# Substitutions in a nanobody designed against a halobacterial acetyltransferase

Target, a GNAT family acetyltransferase from Halobacteria: MSETPDGVEVRPYEPGDAAAFWELKRGFELGIGEGTGGDDKLTTYEAKLTDDYRERYLSWVERCASDDPGCVVVAEAVSGGGDGDGGVESDGDDGDDDRGDDATLVGYAFALPEEMTFIWDAAVLNELFLDADYRGTGVADELMEAVLDHARSQELPLDRIVLDVDEANDRARAFYDRYGFDHWGELVARDL

Starting nanobody: QVQLVETGGGSVQAGDSLTLSCAASERNPGRVGMGWYRQVPGKEREPVAALRFDSGETNYADSVEGRFTISRDNAKNTMYLRMSSLKPEDTAVYYCAALIDLGGVGFELYWGQGTQVTVSS

This is the structural model for those sequences.
């Protein structure tokens, strides 16, 4: 497991992470729902986030993590590590979690499990998300490196990982460019 | 929400042929690949065949190569698995799966309900 500075640890997803992970997934979905399509697209993405969807999605994530450990990784802000940034624990005790684990999830990466590489003949980075407060801290880099290390271990026929990123999302594209992702292909569409 | 419906399963004798169909409930221009998987009770689900829509490339598990053929009919939004020279070892619940590209917002995985194939010796 790679270490990051400032009290953040990147590690595989664990079953106890479900509630915190869902909040990160909501952030992922709602951040993508805005765009040139206006409020109708955002409303559509919010409608997607039902209790039924939550249950199916988290069950899928937990199955993936069980079948292919490390294909889902989380970034955890741990107490007692770096105490310099005023972590969630130090800003208050609103986290009324009685478990004695004060860790807070601040990001994740979700690669599709090895089973799904059969369709693409490649590893697939499906989702990567980081709390805005951790932008520029190196945490996104550690999440990406964990995903890349895991993909290398999957014995892929083509030693390749793919992702899909919106053409208009310049910041994500710049991040992926730094990791050597190049244009592979595109989807094009027309009205009928 | 895309729904996938498998049809065509059934009971046949070793050496027979059978064709499975997987129909998608809606068109999706971001659909990038589909596949067939199978599961024998008590075992992990395993890949059988896959078809990439962008390239037309196919992939087959070693155990079925040369006997099974995956194909599609874009007009009907349907994928097929033609299974020839069936063996008792091909007995399983067959699932179709679709990995759909949402246009820069990731992929979503959809599974069908499964269809039983039973091959008697």
């Amino acid at each position: 497991m790679s270490e990051t500075p400032d009290g953040v640890e990147v590690r595989p997803y664990e079953p106890g992470d479900a509630a915190a992970f869902w909040e990160l997934k909501r952030g992922f979905e709602l951040g993508i729902g805005e765009g040139t399509g206006g409020d109708d697209k955002l409303t559509t993405y919010e409608a997607k986030l039902t209790d039924d969807y939550r249950e199916r999605y988290l069950s899928w994530v937990e199955r993936c993590a069980s079948d292919d450990p490390g294909c889902v990784v989380v970034a955890e802000a741990v107490s007692g590590g770096g105490d310099g940034d005023g972590g969630v624990e130090s800003d208050g005790d609103d986290g009324d979690d009685d478990r004695g684990d004060d860790a807070t999830l601040v990001g994740y990466a979700f690669a599709l499990p090895e089973e799904m590489t059969f369709i693409w003949d490649a590893a697939v980075l499906n989702e990567l998300f980081l709390d805005a407060d951790y932008r520029g801290t190196g945490v996104a880099d550690e999440l990406m490196e964990a995903v890349l290390d895991h993909a290398r271990s999957q014995e892929l026929p083509l030693d390749r990982i793919v992702l899909d990123v919106d053409e208009a999302n310049d910041r994500a594209r710049a991040f992926y460019d730094r990791y050597g992702f190049d244009h592979w292909g595109e989807l094009v569409a027309r009205d009928l | 929400q895309v729904q996938l419906v498998e049809t065509g399963g059934g009971s046949v004798q070793a050496g027979d042929s059978l064709t499975l169909s997987c129909a998608a409930s809606e068109r999706n221009p971001g659909r990038v690949g589909m596949g067939w998987y199978r599961q024998v009770p008590g075992k992990e689900r395993e890949p059988v065949a896959a078809l990439r829509f962008d390239s037309g490339e196919t992939n087959y598990a070693d155990s079925v190569e040369g006997r099974f053929t995956i194909s599609r009919d874009n007009a009907k939004n349907t994928m097929y698995l033609r299974m020839s020279s069936l063996k008792p070892e091909d007995t399983a619940v067959y699932y179709c799966a679709a990995l759909i590209d949402l246009g820069g917002v990731g992929f979503e995985l959809y599974w069908g309900q499964g269809t039983q194939v039973t091959v008697s010796s």

Residues are numbered sequentially along each chain, without an antibody numbering scheme. All structures and effects described here come from computation, and none has been measured experimentally.

The site centres on a largely hydrophobic helical stretch of the target, comprising E115, M116, F118, I119 and W120. The starting nanobody covers it with framework and CDR residues, while CDR3 also reaches the target's I32, K48, W60, N126 and D164. Each mutant is made from, and compared with, the best design so far.

## G33V/G103R

The G33V/G103R mutant is predicted to bind the target far worse. The nanobody's G33, in CDR1, lies at the edge of the target's I119, and G103, in CDR3, grazes the target's D164 and D166. Arginine might seem suited to these acids, but the mutant yields no reliable complex. Either position may need glycine's small size or flexibility.

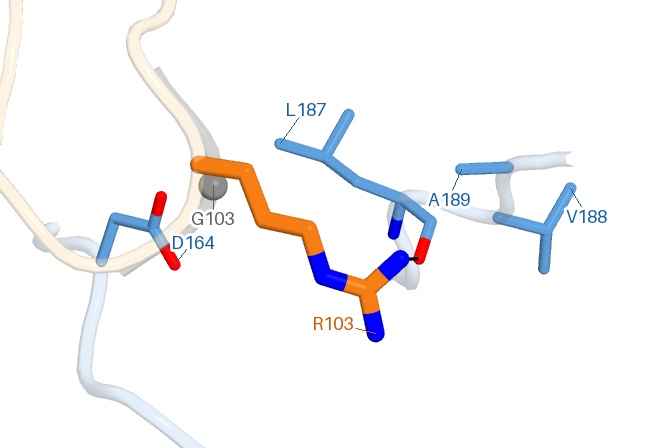
G103R near the target's D164, L187, V188 and A189, with the old side chain gray, the new one orange and target residues blue. These views use one predicted model apiece and draw its polar contacts as dashes; the text follows the consensus of the predictions, so the two can differ.

## R52I/G104Y

Once R52I/G104Y is in the sequence, expected affinity is much lower. R52, in CDR2, rests against the target's W120, and the backbone of G104, in CDR3, hydrogen-bonds to the target's D164. The mutant cannot be placed with confidence. Losing an arginine–tryptophan contact could contribute, but the two substitutions cannot be separated.

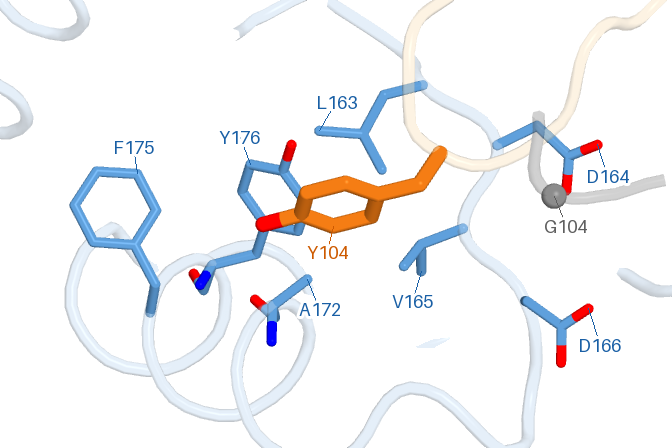
G104Y laid onto the earlier design's pose, near the target's D164, D166, F175 and Y176.

## G104K/F107Y

Following G104K/F107Y, predicted binding is enhanced, and the pose shifts. Position 104 trades its backbone hydrogen bond with the target's D164 for one with Y53, and the lysine lies along that ring and forms a salt bridge with the target's E29. Y107, also in CDR3, keeps the phenylalanine's contact with the target's W120 but moves from V124, N126 and D164 to W60, L112 and M116, hydrogen-bonding to W60 through its backbone.

Elsewhere, the nanobody's E108 pairs with the target's R63, and its D101 escapes the like charge of the target's D164. The gain may reflect this broad reseating of CDR3, and neither substitution can be credited alone. Both are carried forward.

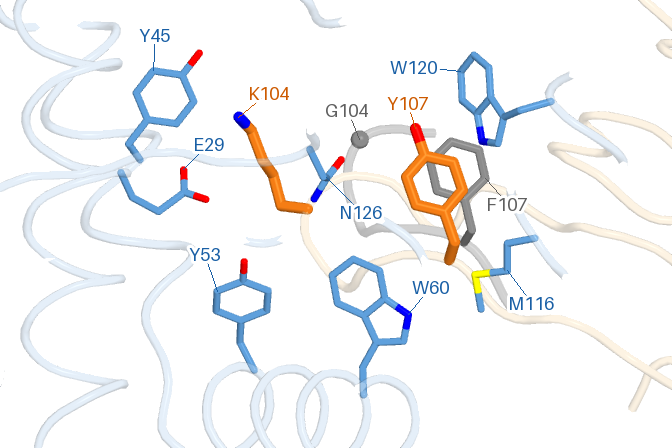
F107Y and G104K, with the old binder laid onto the new pose, among the target's E29, Y53, W60, M116 and W120.

## M34L/N59S/L99M/G106I

For M34L/N59S/L99M/G106I, the predicted call is weaker binding. L34, in CDR1, remains marginal to the target's I119, and M99, in CDR3, keeps the leucine's contacts with the target's M116, I119 and W120. I106, in the same loop, gains the target's Y53, R56, Y57 and W60. In CDR2, however, the shorter S59 loses the asparagine's hydrogen bond to the target's D121 and its contacts with F118 and P157, which may outweigh the added packing.

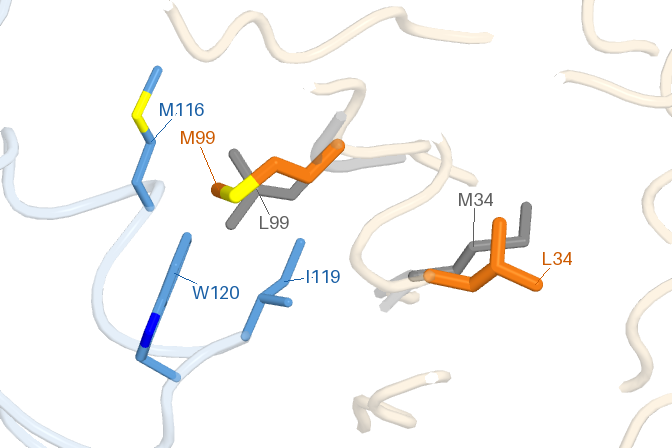
L99M and M34L beside the target's M116, I119 and W120.

## N59S/L99K

The N59S/L99K variant is expected to bind far worse, and no dependable pose emerges. Serine again replaces the hydrogen-bonding N59, while lysine introduces a charge where L99 meets the target's M116, I119 and W120. Since the previous mutant retained a pose with S59, burying that charge is the likelier problem.

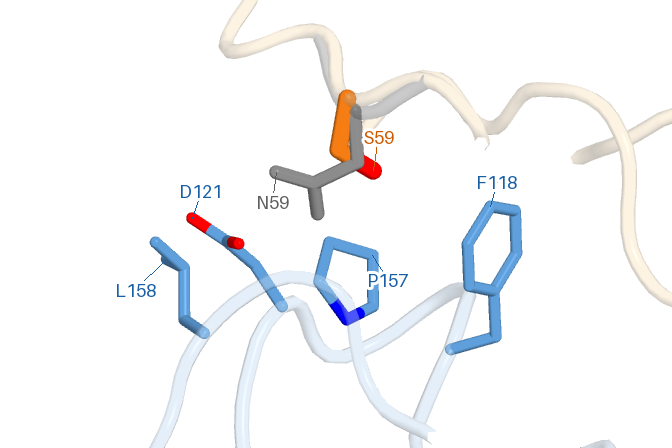
N59S laid onto the earlier design's pose, near the target's F118, D121, P157 and L158.

## N59M

With N59M in the sequence, predicted affinity is lower. Methionine preserves the contacts with the target's F118, D121 and P157 but cannot reproduce the hydrogen bond to D121. The salt bridge from framework R45 to the target's E115 also disappears. This single substitution suggests that position 59 benefits from a polar amide as well as from filling space.

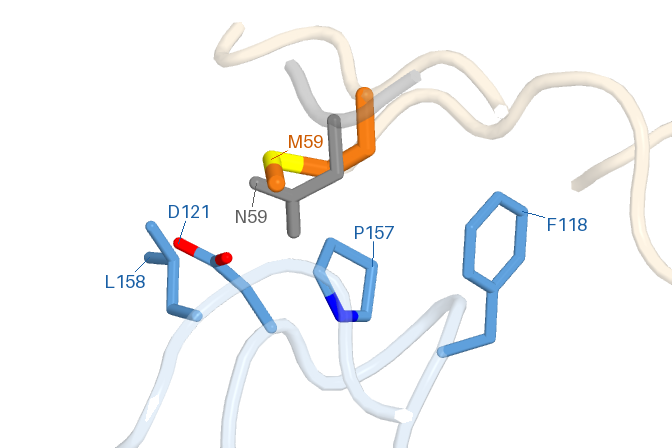
N59M beside the target's F118, D121, P157 and L158.

## Y107M

Following Y107M, modelled binding is sharply reduced. The tyrosine sits among the target's W60, L112, M116 and W120, and with methionine no convincing complex forms. Hydrophobicity alone appears insufficient here: a flat, rigid ring probably fits the tryptophan-lined surface better than a flexible chain.

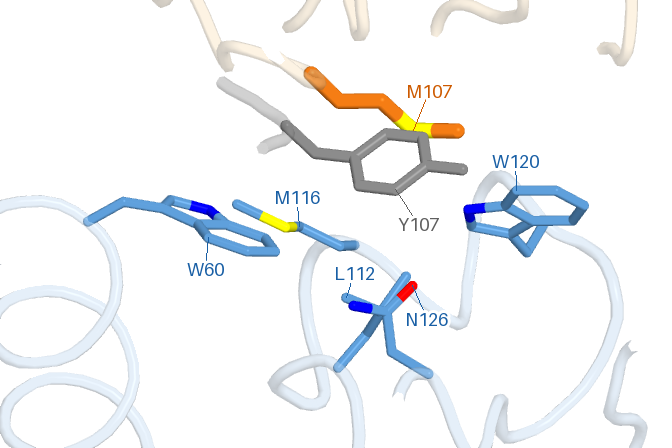
Y107M laid onto the earlier design's pose, among the target's W60, L112, M116, W120 and N126.

## A50Y/K104H/V105N/Y107V

For A50Y/K104H/V105N/Y107V, the predicted call is far weaker binding. A50, in CDR2, fits against the target's F118 and I119, where tyrosine may be too large. In CDR3, the substitutions remove the lysine paired with the target's E29, the valine against the target's Y53 and the ring at 107. The pose is unresolved, although losing the ring could suffice, judging by Y107M.

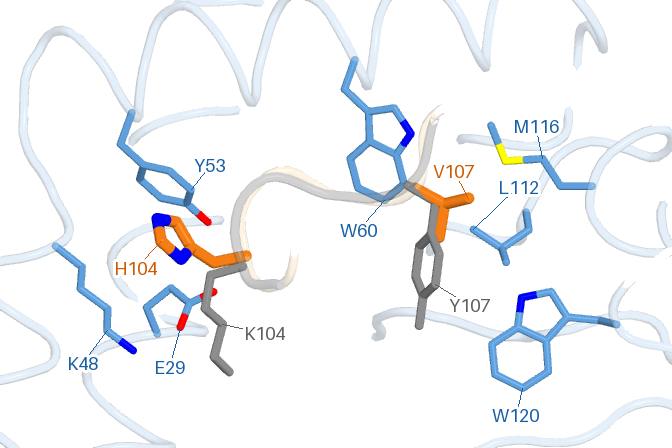
K104H and Y107V laid onto the earlier design's pose, near the target's E29, Y53, W60 and W120.

## A50I/L51F/L99Y/Y107R

The A50I/L51F/L99Y/Y107R mutant is predicted to bind far worse. The nanobody's A50 and L99 both contact the target's I119, which L51, in CDR2, only brushes, and all of them grow larger. Arginine meanwhile brings a charge to the hydrophobic surroundings of Y107. No trustworthy pose results, so crowding and charge burial both remain possible causes.

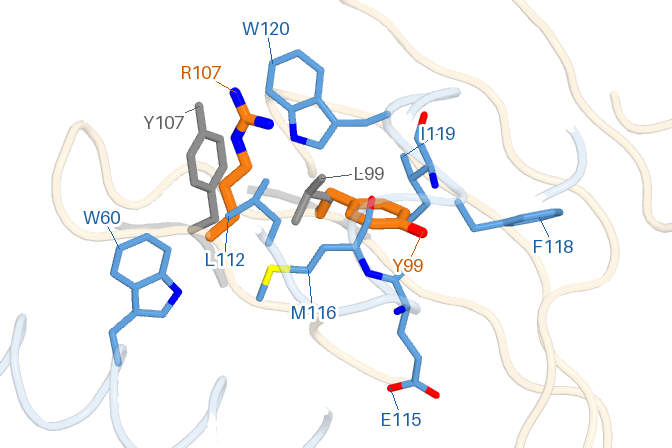
Y107R and L99Y laid onto the earlier design's pose, near the target's W60, L112, M116, I119 and W120.

## G106P

Once G106P is present, expected affinity is much lower, and the binding mode becomes uncertain. G106 has only a glancing contact with the target's W60, so lost contacts explain little. Proline restricts the backbone and may prevent CDR3 from presenting the neighbouring Y107.

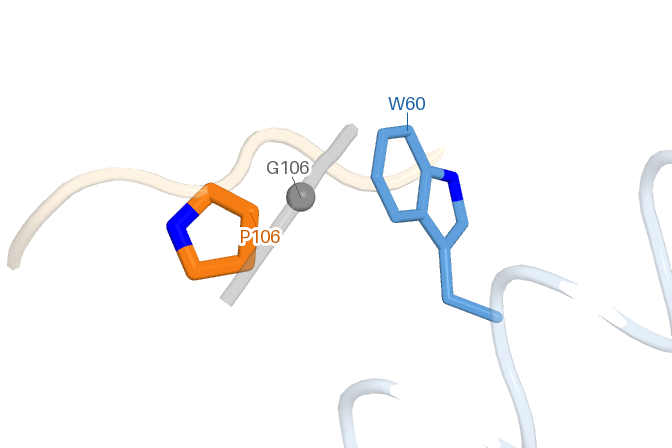
G106P laid onto the earlier design's pose, beside the target's W60.

## L109G

Following L109G, predicted binding is greatly enhanced. This CDR3 leucine lies against the target's E115 and M116, whereas the glycine makes a backbone hydrogen bond to the target's R63. The pose shifts: R31, in CDR1, gains a salt bridge with the target's D164, V105 reaches the target's F28, and L99 exchanges the target's W120 for L112.

Removing the side chain probably gives the loop room or flexibility to settle more favorably, so a residue in contact is not necessarily helpful. G109 is carried forward.

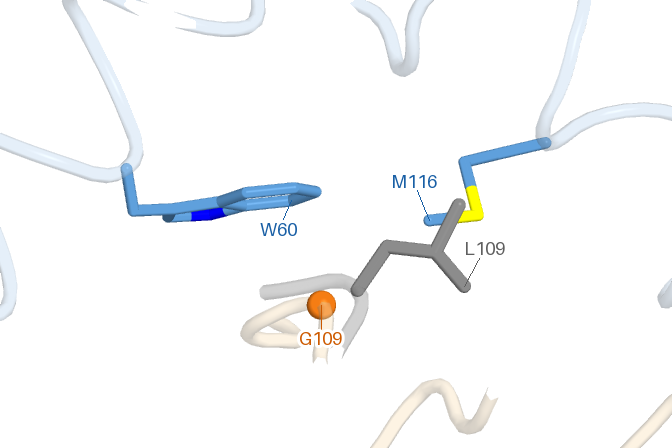
L109G, with the old binder laid onto the new pose, near the target's W60 and M116.

## R31H/G33Y/R52L/L99W

For R31H/G33Y/R52L/L99W, the predicted call is far weaker binding, with no credible pose. The nanobody gives up R31, which pairs with the target's D164, and R52, which hydrogen-bonds to the backbone of the target's W120. Large rings also replace G33 and L99, both near the target's I119. Lost polar contacts or crowding could be responsible.

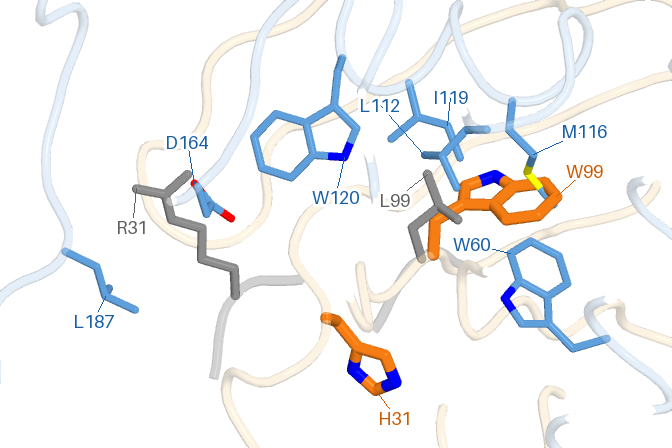
L99W and R31H laid onto the earlier design's pose, near the target's W60, M116, W120, D164 and L187.

## N59I/L102F

The N59I/L102F variant is expected to bind far worse and cannot be positioned reliably. N59 now hydrogen-bonds to the backbone of the target's F118, which an isoleucine side chain cannot do. L102, in CDR3, only skims the target's R56. The result agrees with a preference for asparagine at 59, although F102 may share the blame.

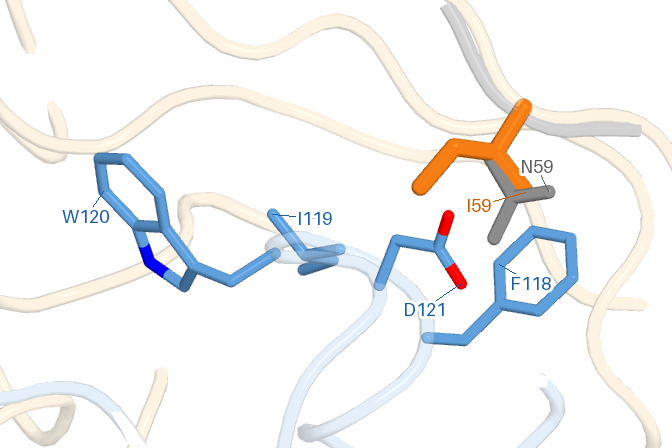
N59I laid onto the earlier design's pose, near the target's F118, I119, W120 and D121.

## E108Y

With E108Y in the sequence, predicted affinity is much lower. This CDR3 glutamate hydrogen-bonds to the target's Y53, pairs with R56 and lies against W60. Tyrosine leaves no well-defined complex despite these aromatic neighbours, perhaps because its ring is too bulky to fit while keeping the hydrogen bond.

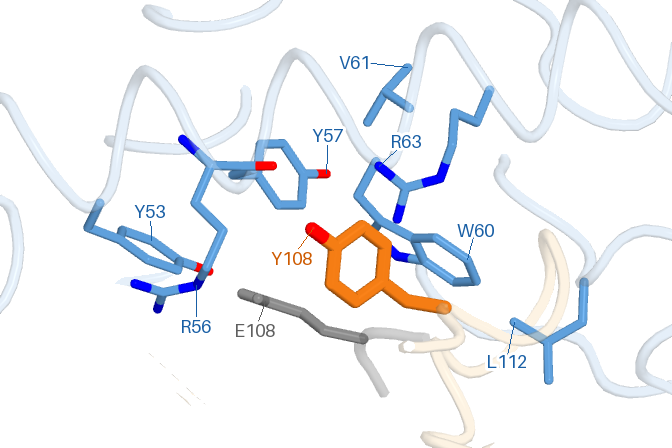
E108Y laid onto the earlier design's pose, among the target's Y53, R56, Y57, W60 and R63.

## L99F/G106N

Following L99F/G106N, modelled binding is strongly reduced. F99 keeps the leucine's contacts with the target's W60, L112, M116 and I119 and adds W120. N106 engages the target's F28, N126 and E127, which glycine scarcely reaches. However, Y107 loses its backbone hydrogen bond to the target's W60, and V105 leaves the target's F28. The larger side chains may gain their contacts by displacing the loop.

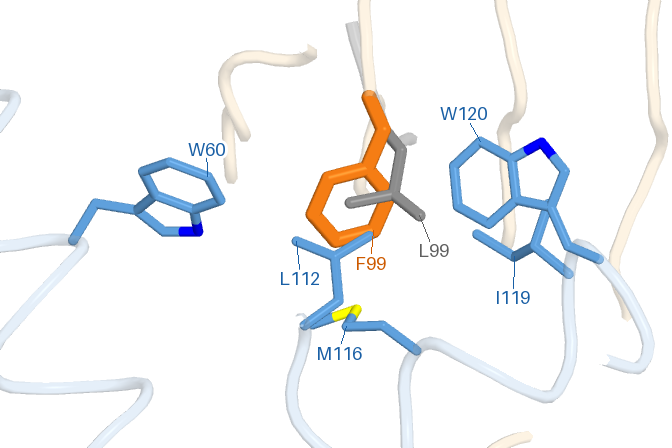
L99F among the target's W60, L112, M116, I119 and W120.

## R31K/D54V/K104G/E108Q

For R31K/D54V/K104G/E108Q, the predicted call is stronger binding. K31 preserves the salt bridge with the target's D164 while losing contact with W120. In CDR2, V54 replaces a nearly unengaged aspartate and makes a hydrophobic contact with the target's L187. Position 104 returns to glycine at little apparent cost, since the lysine in this pose only grazes the target's K48.

Q108 gives up the salt bridge with the target's R56 but keeps the hydrogen bond to Y53 and lies against Y57 and W60, suggesting that shape and polarity matter more here than charge. No substitution is isolated, and all are carried forward.

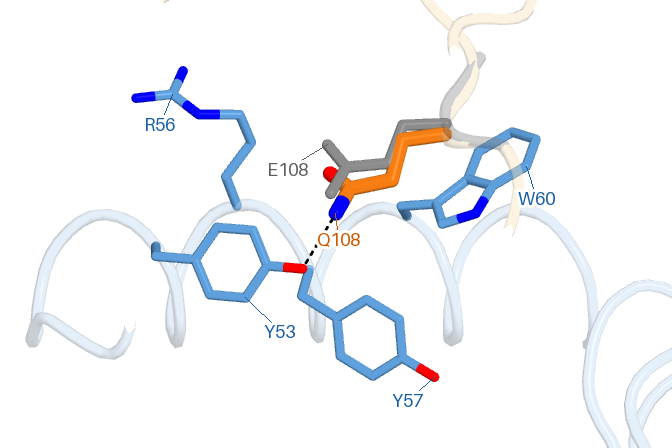
E108Q beside the target's Y53, R56, Y57 and W60.

## R52M/D101N/G104I/Y110W

The R52M/D101N/G104I/Y110W mutant is predicted to bind worse. In CDR3, N101 removes a like charge near the target's D164, I104 meets the target's E29 and Y53, and W110, unlike the tyrosine, reaches the target's R56. M52 still touches the target's W120 but loses the arginine's hydrogen bond to the I119 backbone, and K31 loses its salt bridge with the target's D164. These polar losses may outweigh the gains.

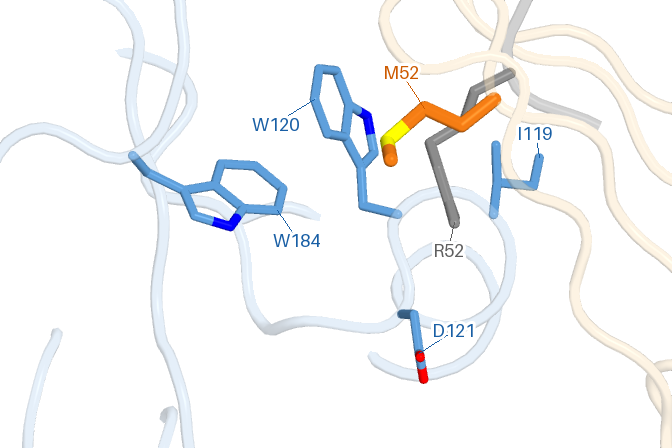
R52M near the target's I119, W120, D121 and W184.

## Final design and site preferences

The best design overall is R31K/D54V/F107Y/E108Q/L109G relative to the start. It is predicted to bind far better than the starting nanobody, with a confidently modelled interface.

Final nanobody: QVQLVETGGGSVQAGDSLTLSCAASERNPGKVGMGWYRQVPGKEREPVAALRFVSGETNYADSVEGRFTISRDNAKNTMYLRMSSLKPEDTAVYYCAALIDLGGVGYQGYWGQGTQVTVSS

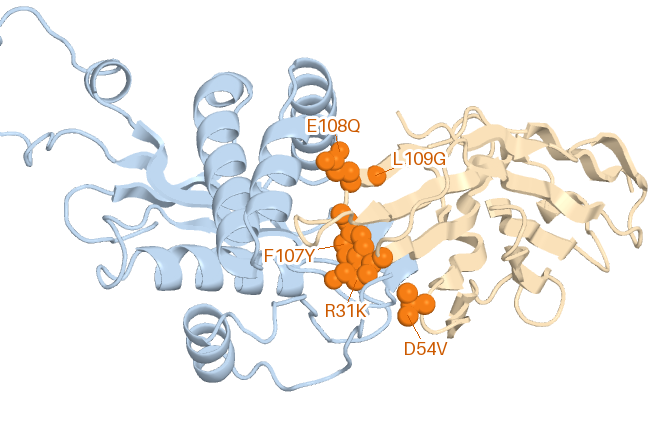
The final complex, with the target pale blue, the binder pale orange and side chains that differ from the start as orange spheres.

The predictions favor close hydrophobic coverage of the target's W60, L112, M116, F118, I119 and W120. On the nanobody, this calls for an aromatic ring at 107, with leucine at 99 and a small residue at 50, although the latter two were changed only in combination. Glycine at 109 is clearly preferred to leucine.

Around this core, the favored nanobody residues are polar: asparagine at 59 and arginine at 52 for the target's backbone at F118 and I119, a basic residue at 31 for the target's D164, and glutamine or glutamate at 108 for the target's Y53. Framework Y37 and R45 hold the target's E115 throughout the better designs' final pose, and V54 adds contact with the target's L187.

The predictions disfavor proline at 106, tyrosine at 108, nonaromatic residues at 107 and hydrophobic replacements at 59. More tentatively, they argue against bulk at 33 and 50, and against charge or large rings at 99. Extra contacts appear to help little when they cost the hydrogen bonds and salt bridges that position the loops.